The target is Methylated-DNA-[protein]-cysteine S-methyltransferase, DNA-binding domain protein.

Target sequence: MNKVLNEKLINQILSVVACIPVGKVATYGQIAQLIGRERNARLVGRVLSQAELYGKFPCHRVVNSAGRLAPAWEEQRHLLWAEGVTFKTNGCVDLKKHQWKPTDISKV

Starting antibody Fv: VH: EVTLKESGPALVKPTQTLTLTCTFSGFEDNDDIGEMGWIRQPPGKALEWLANINWDNFKYYNPSLKNRLTISKDTSKNQVVLTMTNMDPVDTATYYCARTIINFIPVWGQGTMVTVSS VL: DIQMTQSPSSLSASVGDRVTITCLASEDFGYVPAWYQQKPGKAPKLLIYAHNQLLSGVPSRFSGSGSGTDYTLTISSLQPEDFATYYCQQSYLLLLTFGGGTKVEIK

Folding the sequences together gives this model.
């Protein structure tokens, strides 16, 4: 399984994930779009499940398009809460408040 | 406008530890400060990346030098600090503070000269 | 672990010439290069990111192209102010690597 993941994809995804600021979240689809793979949000999730093999990455800051947390990751909610992330009554992150808006490098 | 300024030039003896401080200013948006880091350039030679540090203190080091480097930041002082141990004359170079955004380097300091000699 | 081979290491050209600088990565890790210009005594300056995106204020005579492991910086009509050393730069898992540089001299 780890051997079938493309190192190109790993590099692209984890490089973007590492840039998500404290107190913000990105969606799997947003990360896929940033690396030019808009239709492959599931690949982002697969790479994130293996991220610790490559270093420490803020994978807890990645949520689905509705702001829903990873179902098998009980600690994710507490990590985000400690960063000041707020949640809706259905348990999803309030994306309007917390979704990351990356700096456009062309404007720097 | 983001600006970066390295601590002034340094003369260091071989085996000593170099400490460089970068002071940054001009951040107006708290959403994406990006990463801060250091690059060096020996006289007449190519650029060499040393280290980066991000928002929540994740640290990345040039693998060939990682056992000699420590990067840290103090956001209350708007500073990033590089420490490099066991300096040698081959480490004589201009050291640049830099801001990276998703691995591109749009903002560089002026650079500071570090000379390692007896 | 990316090694970058930049060629040529130096070149001389006349004002108005088309200049091409090549950057070869040892492996295709999917990160696309940036290009920097450095004039003597000055800090480097970002020209192109994401292999072909010009930073605001960079003259349109500069362009980037390439794919895979092979990338090129082109100056379509060399100007006197383009005398400088040019560096390509890639990354792997947030580790940055620069090419060896290309010194461009005006005849």
């Amino acid at each position: 399984m780890n051997k079938v993941l493309n190192e190109k994809l790993i590099n692209q995804i984890l490089s973007v994930v590492a840039c998500i600021p404290v107190g913000k979240v990105a969606t799997y689809g947003q990360i896929a779009q940033l690396i030019g793979r808009e239709r492959n949000a599931r690949l982002v999730g697969r790479v994130l499940s293996q991220a610790e093999l490559y270093g420490k990455f803020p994978c807890h800051r990645v949520v689905n398009s509705a702001g829903r947390l990873a179902p098998a990751w009980e600690e994710q909610r507490h990590l985000l809460w400690a960063e000041g992330v707020t949640f809706k009554t259905n348990g999803c992150v309030d994306l309007k408040k917390h979704q990351w808006k990356p700096t456009d490098i062309s404007k720097v | 406008e983001v600006t970066l300024k390295e601590s002034g030039p340094a003369l260091v003896k071989p085996t000593q530890t170099l400490t460089l401080t970068c002071t940054f200013s001009g951040f107006e948006d708290n959403d994406d400060i990006g990463e801060m880091g250091w690059i060096r350039q020996p006289p007449g030679k190519a650029l060499e990346w040393l280290a980066n540090i991000n928002w929540d203190n994740f640290k990345y080091y040039n693998p060939s030098l990682k056992n000699r480097l420590t990067i840290s930041k103090d956001t209350s002082k708007n500073q990033v600090v590089l420490t490099m141990t066991n300096m040698d004359p081959v480490d004589t170079a201009t050291y640049y503070c830099a801001r990276t955004i998703i691995n591109f380097i749009p903002v560089w300091g002026q650079g500071t000269m570090v000379t390692v000699s007896s | 672990d990316i090694q970058m081979t930049q060629s040529p290491s130096s070149l001389s050209a006349s004002v108005g010439d088309r200049v091409t600088i090549t950057c070869l990565a040892s492996e295709d890790f999917g990160y696309v290069p940036a290009w920097y210009q450095q004039k003597p005594g000055k800090a480097p300056k970002l020209l192109i990111y994401a292999h072909n995106q010009l930073l605001s204020g960079v003259p349109s005579r500069f362009s980037g192209s390439g794919s895979g492991t092979d990338y090129t910086l082109t100056i379509s009509s060399l100007q006197p102010e383009d005398f400088a050393t040019y560096y390509c730069q890639q990354s792997y898992l947030l580790l940055l690597t620069f090419g060896g540089g290309t010194k461009v001299e005006i005849k």

All structures and binding outcomes here are predicted by computation, and none was measured.

The first mutant makes two edits in the light chain (LC; each chain is numbered sequentially), F29→I and L94→N. LC F29 lies against target E7 and forms a backbone hydrogen bond with target N11, while LC L94 covers target S15 and A18. The mutant is predicted to bind far worse, and no reliable pose emerges. Polar asparagine may be a poor cover for that helix surface, but either edit could be responsible. The starting design remains the template, the best design so far and the basis for the next mutant.

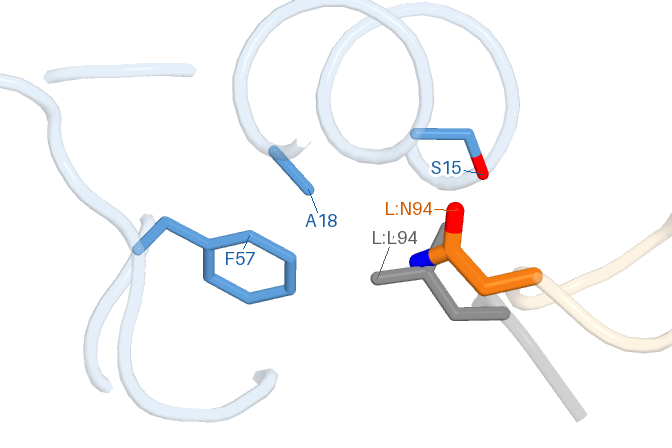
LC L94→N near target S15, A18 and F57, with the old side chain gray, the new one orange and target residues blue. The close-ups each come from a single predicted structure, whose polar contacts are dashed; the discussion ignores those that don't recur across predictions.

In the heavy chain (HC), W55→G removes a CDR-H2 ring that rests on target P21. This mutant comes out ahead in the prediction and becomes the template. Glycine only grazes target V22, but its neighbors gain contacts: HC N54 hydrogen-bonds to the backbone of target I20, HC N57 forms a backbone hydrogen bond with target K56, and HC F58 reaches target H60. HC D56 loses its salt bridge to target R61. A small, flexible residue probably lets the loop settle differently.

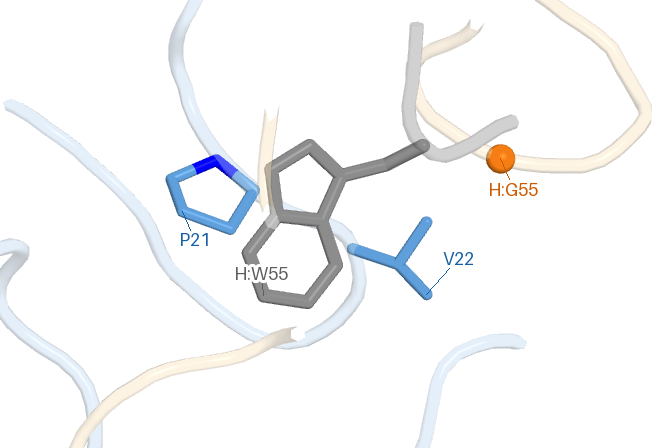
HC W55→G beside target P21 and V22.

Next, HC P106→V is paired with LC Y92→I. The proline contacts target V108, and the tyrosine lies along target E7 and N11, hydrogen-bonding to E7. The pair is predicted to be very damaging, leaving the binding mode uncertain. Valine relaxes a backbone constraint and isoleucine lacks the hydroxyl, and either loss could matter.

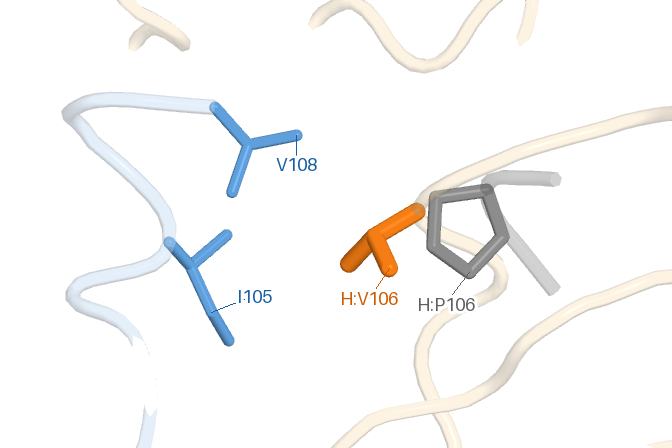
HC P106→V with target I105 and V108.

HC G34→E and HC F58→T come together. The glycine has no consistent target contact, whereas the phenylalanine touches target K56, F57, P58, H60 and R61. The mutant ranks better, and both edits are carried forward. HC E34 brushes target P21 and HC T58 has no lasting contact. HC D56 regains its contact with target V22 and its salt bridge to R61, while hydrogen bonds to target I20 and K56 disappear. The restored charge pair may outweigh those losses, though neither edit can be credited alone.

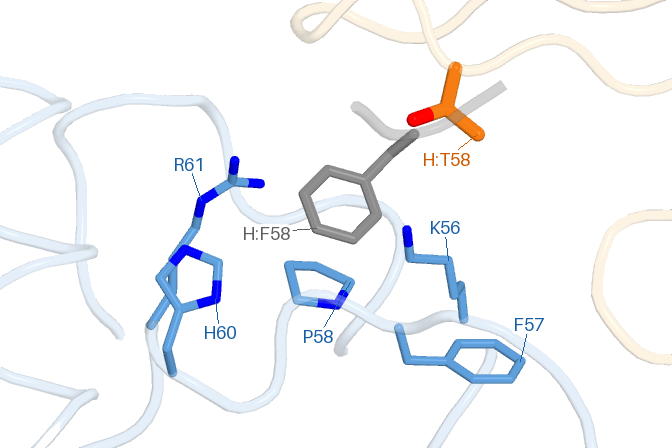
HC F58→T beside target K56, F57, P58, H60 and R61.

LC G30→D and LC Y92→D introduce two aspartates. The glycine makes a backbone hydrogen bond with target Q12, and the tyrosine still engages target E7 and N11. The result ranks far worse, with no dependable placement on the target. A carboxylate at LC 92 would plausibly repel target E7, and LC 30 may need the backbone freedom of glycine, but the effects cannot be separated.

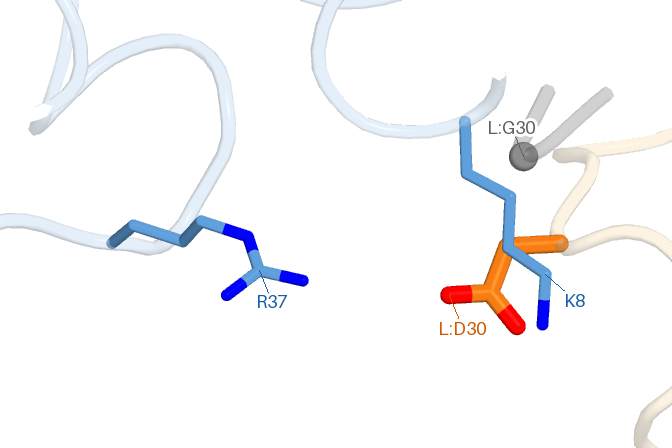
LC G30→D laid onto the template's pose, near target K8 and R37.

LC L93→K replaces a CDR-L3 leucine that nestles against target L14 and Y54 and makes a backbone hydrogen bond with target N11. This single edit is predicted to be severely damaging. The complex is too uncertain to yield contacts, but burying a charge in a hydrophobic patch is the likely cost.

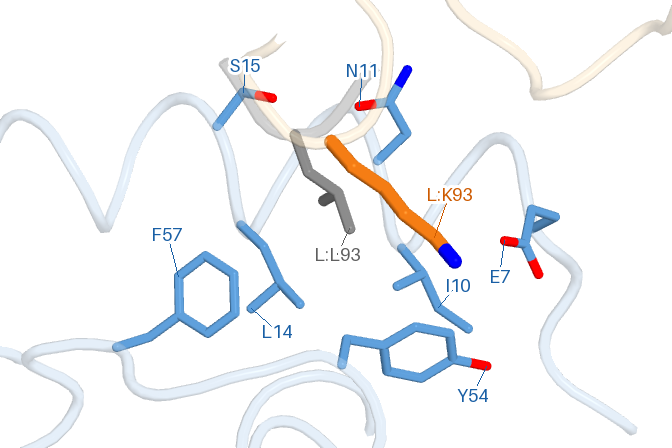
LC L93→K overlaid on the template's pose, among target N11, L14, Y54 and F57.

Another mutant combines HC E35→F with LC S91→L. The glutamate sits against target C19, and the serine forms a backbone hydrogen bond with target N11. The combination comes out far behind in the prediction and finds no convincing pose. Both replacements are bulkier and less polar, so crowding at either site is a possible cause.

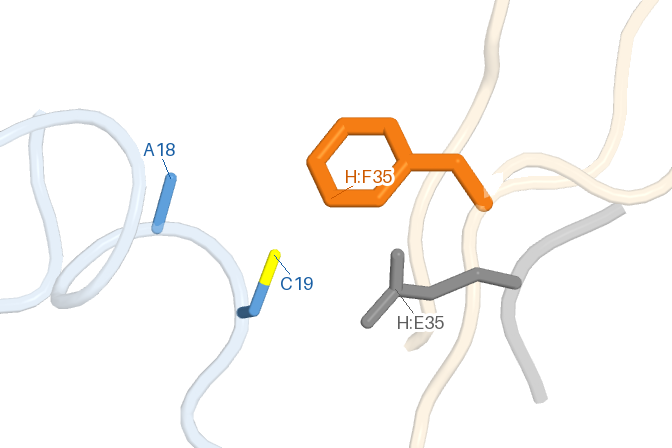
HC E35→F next to target A18 and C19.

LC Y49→F removes only the hydroxyl from a framework tyrosine that contacts target I105. The mutant is predicted to bind much more weakly, and its position on the target is unresolved. The contacts do not explain this, since the ring remains and the tyrosine shows no hydrogen bond to the target.

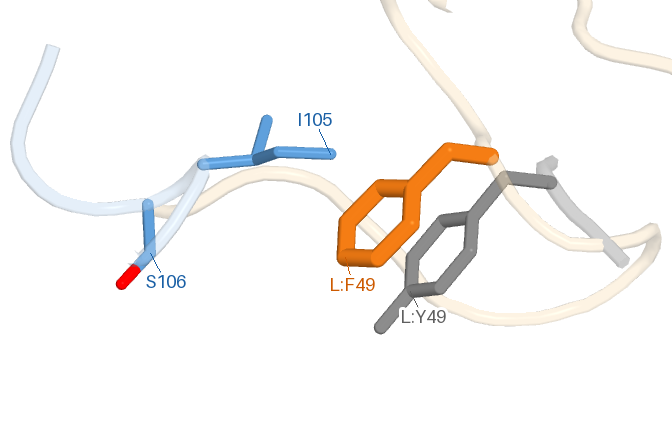
LC Y49→F with target I105 and S106.

In CDR-H3, HC I102→L accompanies HC N103→L. The isoleucine meets target V16, C19 and W100, and the asparagine just reaches target S15. Together the edits are predicted to be advantageous, and both enter the template. HC L102 keeps target C19 and W100 but gives up V16, and HC L103 still only skims target S15. The gains lie elsewhere: LC F29 meets target K8, LC Y31 forms a backbone hydrogen bond with target Q12, and LC L55 contacts target I105. One or both leucines may help seat the neighboring light chain.

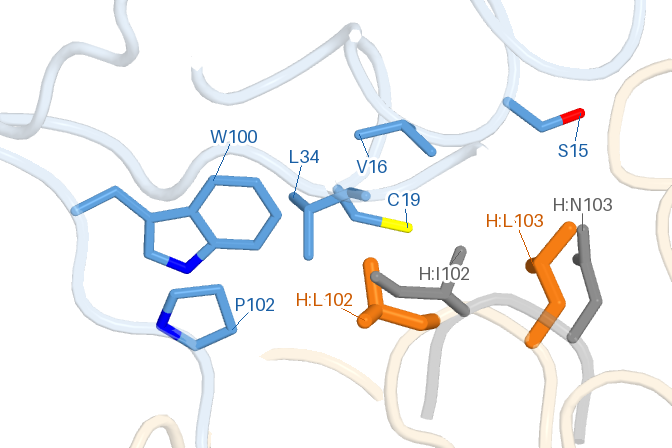
HC I102→L and N103→L among target S15, V16, C19 and W100.

HC G55→W then restores the original tryptophan, alongside HC I101→K. The glycine lightly touches target V22, and the isoleucine lies against target T103 and I105. This mutant ranks far worse and gives no trustworthy pose. Tryptophan already ranked behind glycine in an earlier background, and lysine brings a charge to a largely nonpolar contact, so both may contribute.

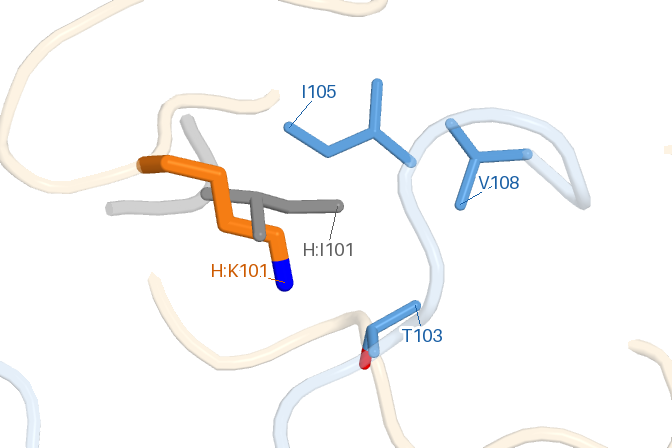
HC I101→K laid onto the template's pose, beside target T103, I105 and V108.

LC S91→Y changes, this time alone, the serine with a backbone hydrogen bond to target N11. The mutant is predicted to bind far worse. Tyrosine keeps that bond and adds packing against target N11 and S15. However, LC F29 loses target K8, and LC Y31 loses its packing and hydrogen bond with target Q12, which bonds to LC G30 instead. A large residue here seems to disturb CDR-L1, a reading also compatible with the earlier leucine mutant. Contacts gained at an edited site must be weighed against those lost around it.

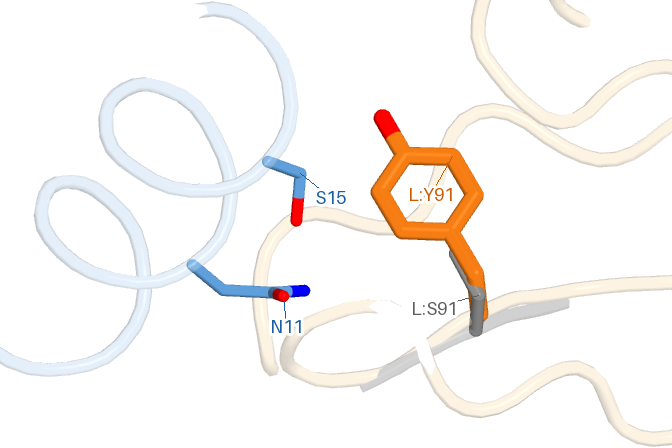
LC S91→Y beside target N11 and S15.

HC L103→P alters a residue in only glancing contact with target S15. In the prediction it comes out far behind, without a well-defined complex. Proline restricts the backbone and removes an amide hydrogen, so it probably distorts CDR-H3, whose adjacent residues do press against the target.

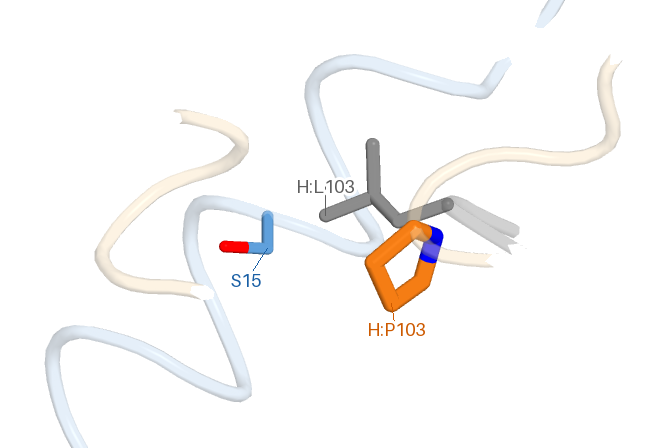
HC L103→P overlaid on the template's pose, near target S15.

LC L93→D puts an acid in place of the leucine, which in this template contacts target Y54 and keeps its backbone hydrogen bond with target N11. The edit is predicted to be highly damaging, and no credible pose results. Since lysine and aspartate both fare badly, the site probably needs a nonpolar side chain rather than a charge of either sign.

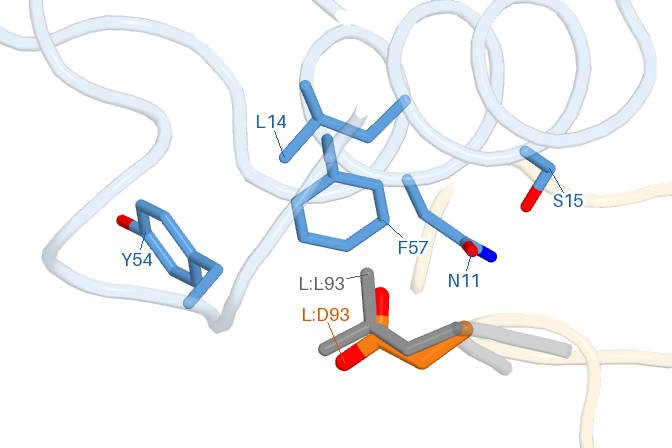
LC L93→D laid onto the template's pose, among target N11, L14, Y54 and F57.

LC F29→I and LC L94→N are now repeated on the current template. The phenylalanine touches target K8 as well as E7 and retains its backbone hydrogen bond with N11, while the leucine still covers target S15 and A18. Again the pair ranks far worse and cannot be placed reliably. The intervening heavy-chain edits apparently do not compensate for what it removes.

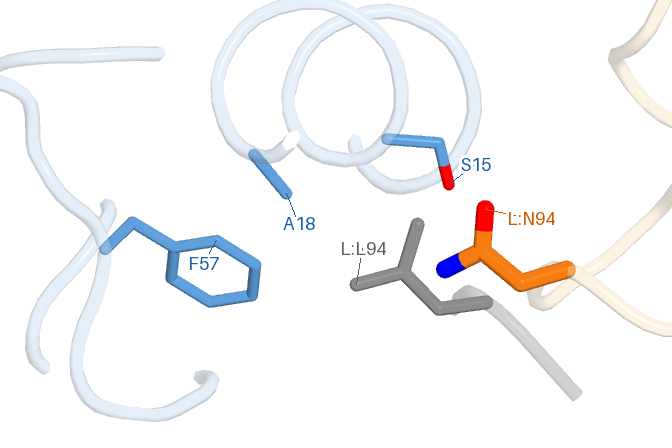
LC L94→N with target S15, A18 and F57.

HC D32→P changes a CDR-H1 aspartate that has no persistent target contact in the template. The mutant is predicted to bind more tightly, and the edit is kept. Proline makes no consistent contact either, but the adjacent HC D31 gains a hydrogen bond to target T103. Here, in contrast to HC 103, a constrained backbone may hold a neighbor in a useful position.

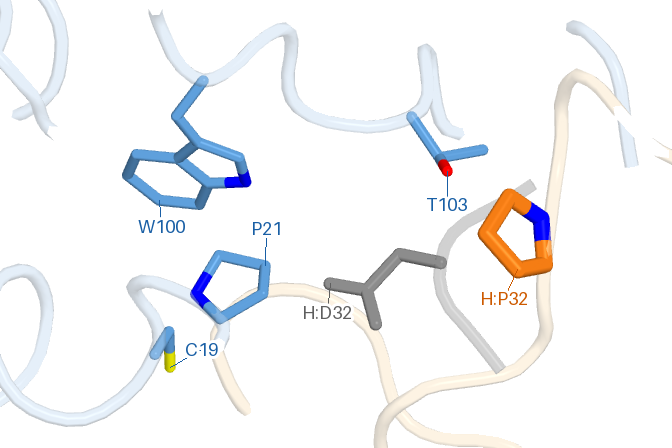
HC D32→P with target C19, P21, W100 and T103.

This mutant is the best of the series and ranks far better than the start, with a confidently predicted interface. It carries HC D32→P, G34→E, W55→G, F58→T, I102→L and N103→L, and its light chain is unchanged.

Final design: VH: EVTLKESGPALVKPTQTLTLTCTFSGFEDNDPIEEMGWIRQPPGKALEWLANINGDNTKYYNPSLKNRLTISKDTSKNQVVLTMTNMDPVDTATYYCARTILLFIPVWGQGTMVTVSS VL: DIQMTQSPSSLSASVGDRVTITCLASEDFGYVPAWYQQKPGKAPKLLIYAHNQLLSGVPSRFSGSGSGTDYTLTISSLQPEDFATYYCQQSYLLLLTFGGGTKVEIK

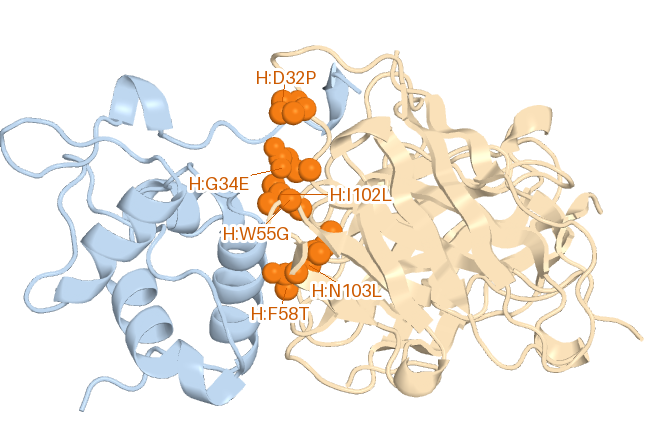
The whole final complex, with the target pale blue, the binder pale orange and side chains that differ from the start as orange spheres.

The predictions favor a light chain that follows the target helix from E7 to A18. LC F29, S91 and L93 make backbone hydrogen bonds with target N11, and LC Y31 makes one with target Q12. LC Y92 hydrogen-bonds to target E7, and the acidic LC D28 pairs with target K8. The preferred side chains are small at LC 91 and nonpolar at LC 93. Aromatic rings at LC 29 and 92 and leucine at LC 94 also appear worth keeping, though that evidence comes from paired edits.

Elsewhere the favored contacts are mostly hydrophobic: HC L102 against target C19 and W100, and HC I101, F104 and P106 with LC Y49 and L55 around target I105 and V108. Polar links join HC D56 to target R61, HC N54 to the backbone of target A18, and HC D31 to target T103. Glycine at HC 55 and proline at HC 32 seem to help through loop shape. The predictions argue against charge at LC 93 and possibly HC 101, bulk at LC 91 or HC 55, proline at HC 103, and removing the hydroxyl of LC Y49.